# A nanobody against a Rhizobium hemerythrin-like protein

The target is a hemerythrin-like domain-containing protein from an unclassified Rhizobium: MQAVRLIHAGKMALCAELEDIADRLPGNVDELACLSLAERLLPGLRHAHAYEENVLFPLYDQIASYDRASLSTDRLRTEHVADAFFADDITAMLFELGHAGRLRDPETFGFMLRGFFEGLRRHVAFEVEHVAAVIADRTVRSLT

The starting binder is a 112-residue nanobody: EVQLVESGGGLVQAGGSLRLSCVASGITIKNTLLAWYRQPPGNERDWVATILADIIVEADSVKGRFTVSRDNAKNTLYLQMNSLEPEDTATYYCWDDEEDIWGQGTLVTVSS

The site is largely helical, joining the target's N-terminus to the stretches Y51 to I63 and R138 to L143. The binder meets it with all three complementarity-determining regions (CDRs) and framework residue W47, while binder D54 forms a salt bridge with target R138. Numbering is sequential along each chain.

All structures and binding outcomes here come from computation rather than experiment. Each step edits the baseline, meaning the best design so far.

## 1. L33Y

Binder L33, in CDR1, touches target M1, V55 and L59. I'd call L33Y a heavy loser for predicted binding. No reliable pose emerges, perhaps because tyrosine is too large for the space among these nonpolar residues.

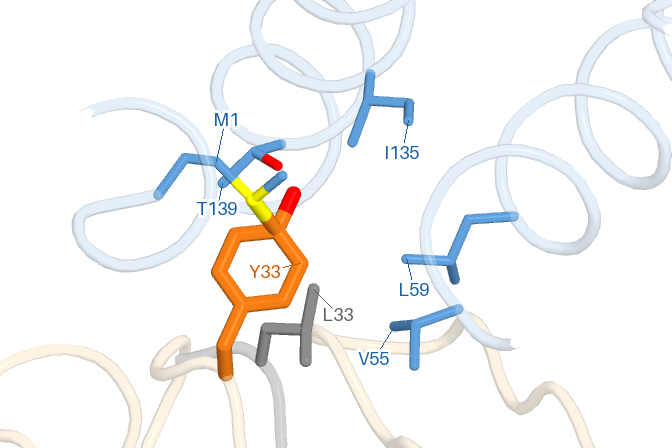
L33Y near target M1, V55 and L59, with the old side chain gray, the new one orange and target residues blue. Only one of the repeated predictions is pictured each time, with dashes for its possible hydrogen bonds; some don't hold up in repeat predictions, and the text doesn't count them.

## 2. L33I

This edit shifts the branch point of the same leucine, against target M1, V55 and L59. With L33I, predicted affinity stays about level, so leucine remains. Isoleucine touches only L59, but its similar size and hydrophobicity apparently suffice.

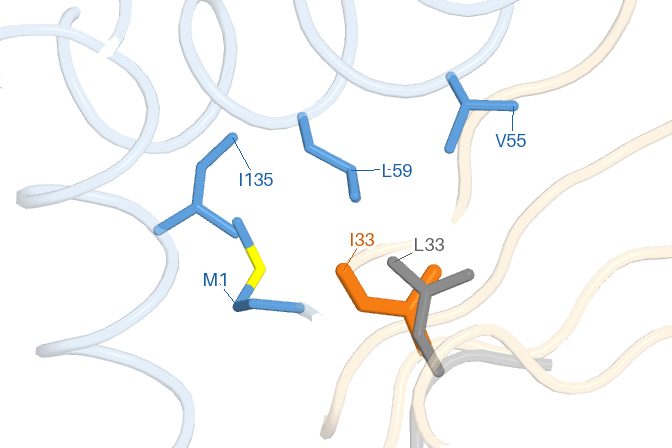
L33I near target M1, V55, L59 and I135.

## 3. V57Y

Binder V57, in CDR2, rests against target P58, L59 and Q62. Benchmarked against the baseline, V57Y ranks far lower for predicted binding. The binder cannot be placed with confidence, and a ring may simply not fit so close to the helix.

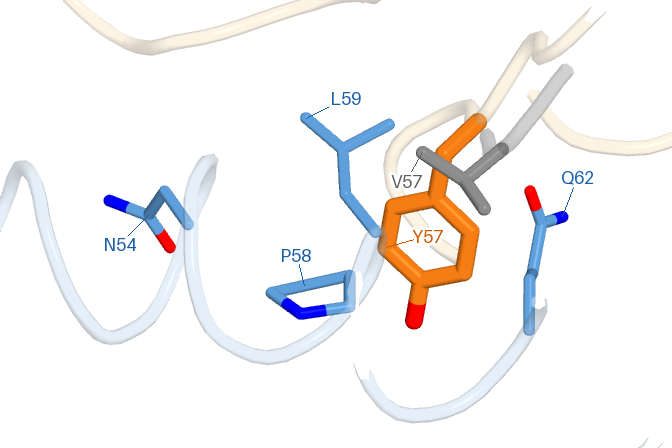
V57Y near target N54, P58, L59 and Q62.

## 4. L52Y

Binder L52, in CDR2, contacts target L59 and T139. Once L52Y is made, binding is expected to stay level with the baseline, which stands. Tyrosine additionally reaches target M1 and I135, and binder A53 meets target T139. There seems to be room for a ring, though the added contacts bring no clear benefit.

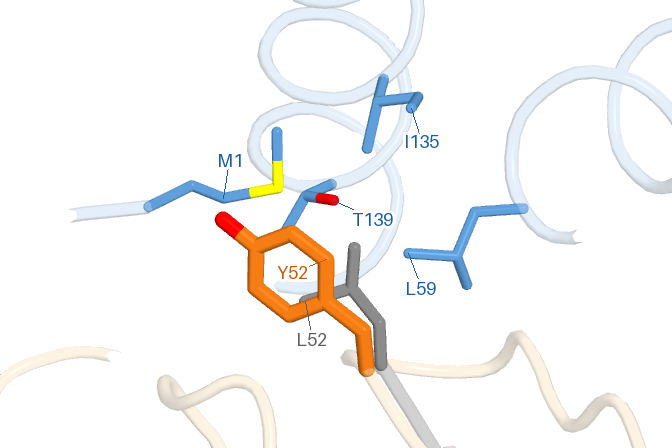
L52Y near target M1, L59, I135 and T139.

## 5. T50W

Binder T50, in CDR2, lies against target L59. I'd call T50W a loser for modelled binding, by a wide margin. It yields no dependable pose, plausibly because the bulky indole holds the surfaces apart.

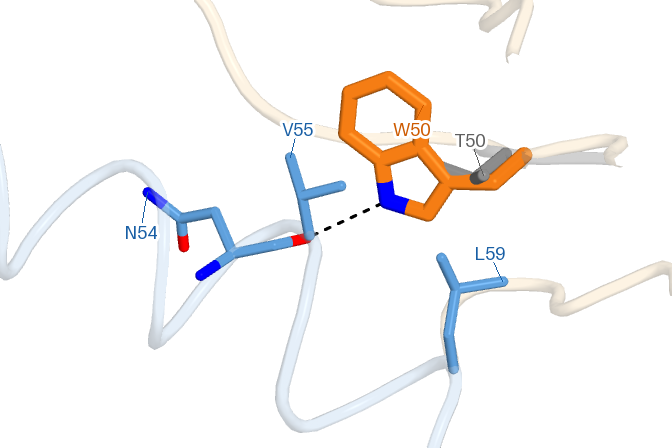
T50W near target N54, V55 and L59.

## 6. V57M

Methionine replaces the binder valine that touches target P58, L59 and Q62. With V57M, affinity is predicted to fall sharply. The pose is uncertain, but since a flexible chain fares as poorly as a ring, this position probably needs a short residue.

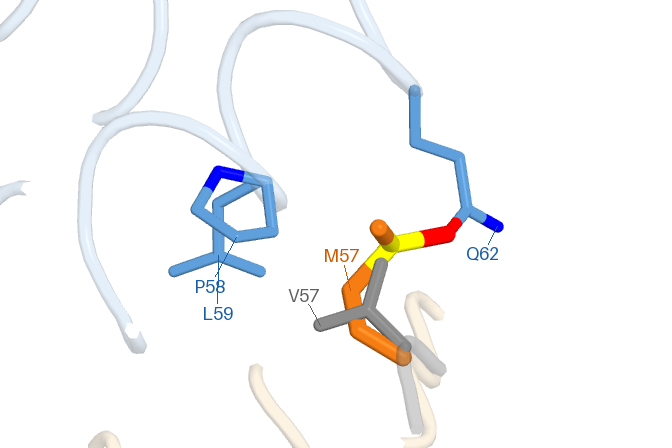
V57M near target P58, L59 and Q62.

## 7. N31L

Binder N31, in CDR1, touches target L143. Compared with the baseline, N31L ranks about equally for computed binding and is not kept. Leucine meets the same residue, suggesting that hydrophobic matching earns little here.

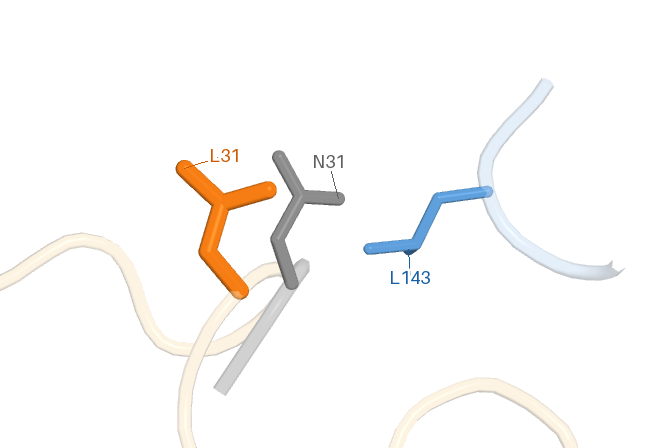
N31L beside target L143.

## 8. N31Y

An aromatic ring replaces the same binder amide next to target L143. Once N31Y is made, binding is expected to hold roughly steady, so asparagine stays. Tyrosine also touches only L143, as might happen at an open edge of the interface.

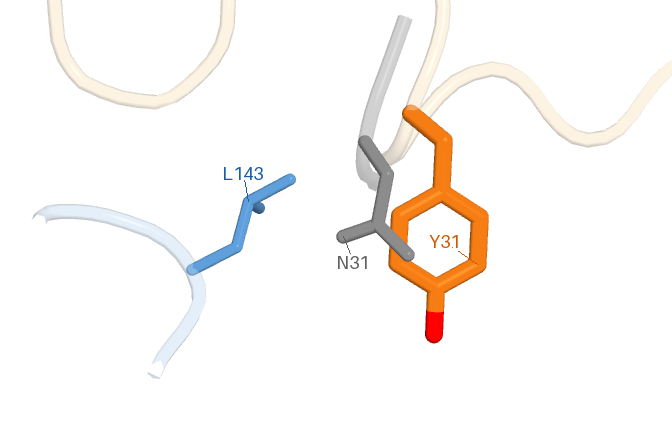
N31Y beside target L143.

## 9. D97H

Binder D97, in CDR3, touches target M1 and hydrogen-bonds to the backbone of Q2 and A3. I'd call D97H a loser for predicted binding. No trustworthy pose results. Aspartate likely caps the target's first helix, whose free backbone NH groups suit a carboxylate better than histidine.

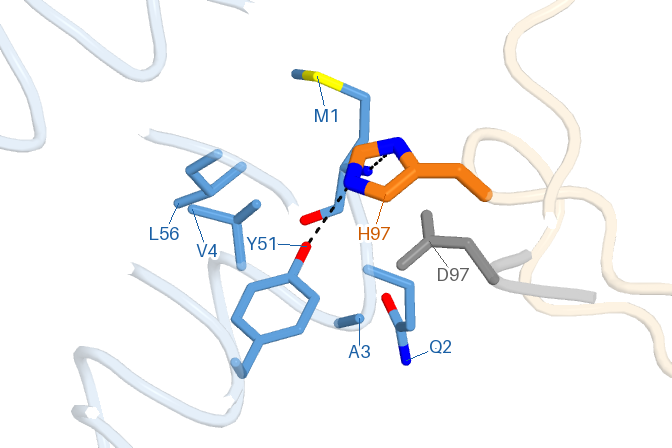
D97H near target M1, Q2, A3 and Y51.

## 10. D100Q

Binder D100, in CDR3, has no consistent target contact. With D100Q, affinity is predicted to increase, and the variant becomes the baseline.

Glutamine lies against target Q2 and L6. Binder T50 picks up target V55, and binder D97 now also packs against Q2. Meanwhile, binder L33, W47 and L52 lose target V55, P58 and T139, respectively. A longer, neutral side chain may settle beside leucine more easily than a carboxylate, though the wider shifts could also contribute.

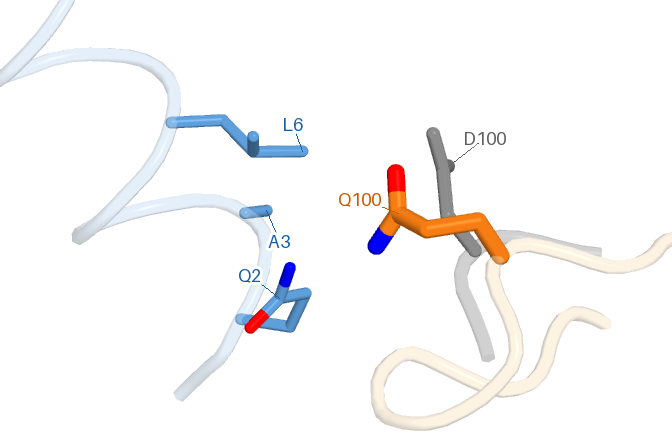
D100Q near target Q2, A3 and L6.

## 11. N31D

This edit puts a negative charge on the binder residue touching target L143. Benchmarked against the new baseline, N31D ranks about equally for predicted binding and is set aside. The contact persists, so this position appears indifferent to the chemistries tried.

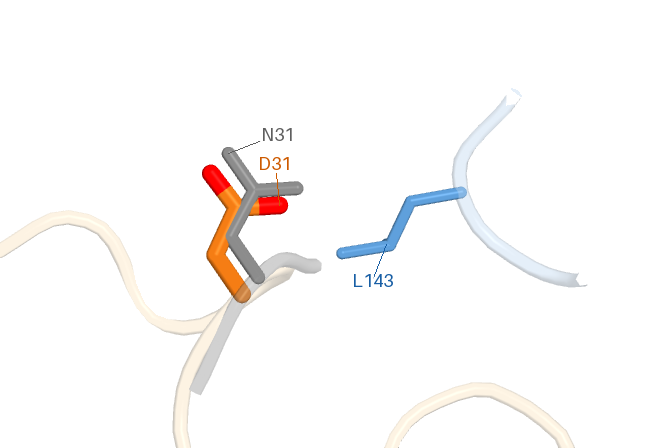
N31D beside target L143.

## 12. I55L

Binder I55, in CDR2, currently touches target L59, Q62 and I63. Once I55L is made, binding is expected to increase, and the edit joins D100Q in the baseline.

Leucine keeps the same partners. Neighboring binder I56 gains a backbone hydrogen bond to target Q62, while binder W95 loses target Y51. Moving the branch away from the main chain may let the backbone settle into that bond.

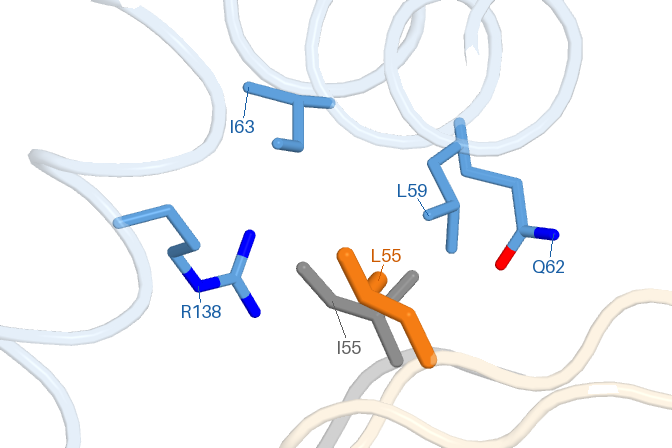
I55L near target L59, Q62, I63 and R138.

## 13. A53V

Binder A53, in CDR2, only grazes target S142. I'd call A53V neutral for predicted binding, and alanine stays. Valine contacts target T139 and S142, and binder K30 reaches L143. Extra contact with this last helix again seems to count for little.

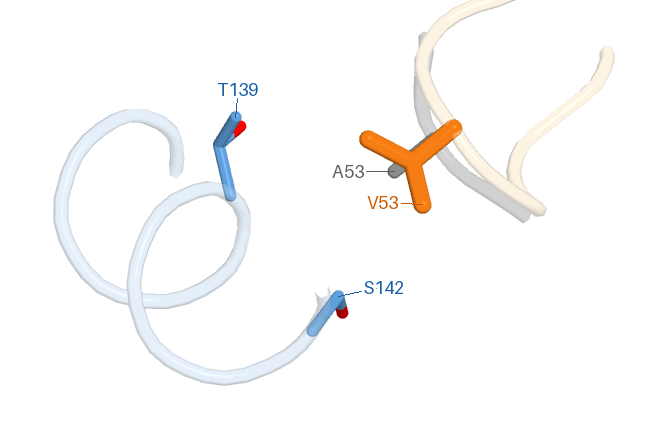
A53V near target T139 and S142.

## 14. I56R

Binder I56, in CDR2, meets target Q62 through a backbone hydrogen bond. With I56R, modelled affinity stays put, as does the baseline. The bond survives, presumably because it needs no particular binder side chain. Binder W95 regains target Y51 to no evident advantage.

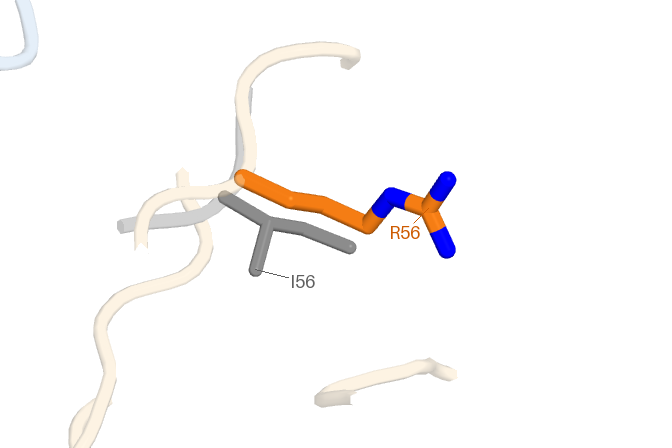
I56R, with no target residue near enough to draw.

## 15. V57T

Binder V57 now rests on target P58 and L59. Benchmarked against the baseline, V57T ranks higher for predicted binding and is carried forward.

Threonine keeps both partners. Binder L33 regains target V55, binder W95 regains Y51, and binder T50 moves from V55 to L59. Unlike tyrosine or methionine, threonine preserves valine's compact shape, which probably explains its fit. The contacts do not reveal what its hydroxyl adds.

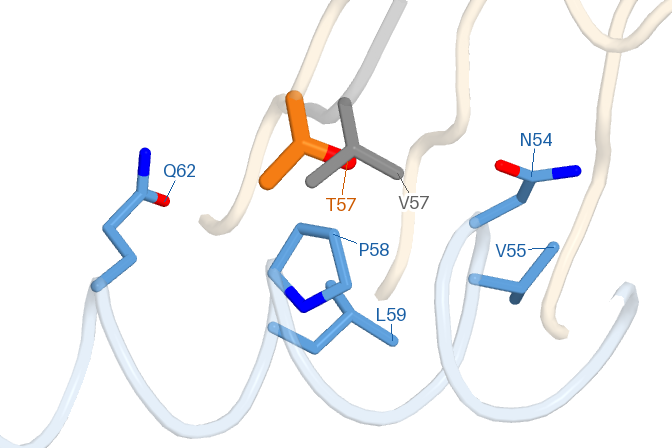
V57T near target N54, V55, P58, L59 and Q62.

## 16. L34M

Binder L34, in CDR1, makes no lasting contact with the target. Once L34M is made, binding is expected to stay about level, so leucine remains. Methionine finds no steady partner either, and likely points away from the interface.

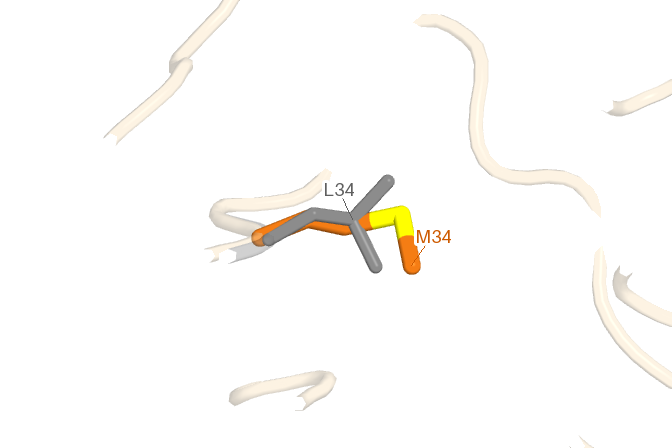
L34M, with no target residue close enough to show.

## The resulting design

The best design carries I55L, V57T and D100Q, and ranks far above the start for predicted binding, with a confidently modelled interface.

Its sequence is: EVQLVESGGGLVQAGGSLRLSCVASGITIKNTLLAWYRQPPGNERDWVATILADLITEADSVKGRFTVSRDNAKNTLYLQMNSLEPEDTATYYCWDDEEQIWGQGTLVTVSS

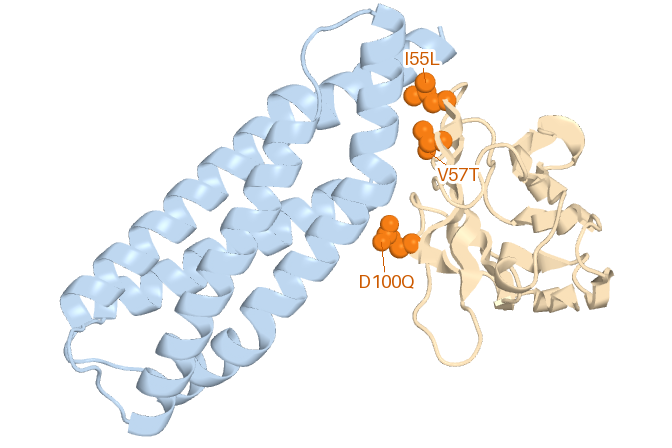
The final complex, with the target pale blue, the binder pale orange and side chains that differ from the start as orange spheres.

## What the target wants from a binder

The predictions favor a close fit along the target helix bearing V55, P58, L59 and I63. Alongside W47, the binder covers it with medium aliphatic side chains at 33 and 55, leucine or tyrosine at 52, and compact threonines at 50 and 57. Leucine is preferred to isoleucine at 55, where it comes with a neighboring backbone hydrogen bond to target Q62.

At the target's N-terminus, they favor aspartate at binder 97 to accept backbone hydrogen bonds, and glutamine at 100 against target Q2, A3 and L6. Binder W47, W95 and the D54 salt bridge also belong to the final interface, but their importance is untested.

The edits tried at binder 31, 34, 53 and 56 make little predicted difference, even when they add contacts. The changes to avoid are histidine at 97 and, above all, larger side chains at 33, 50 and 57, where the surface around target L59 appears to leave little room.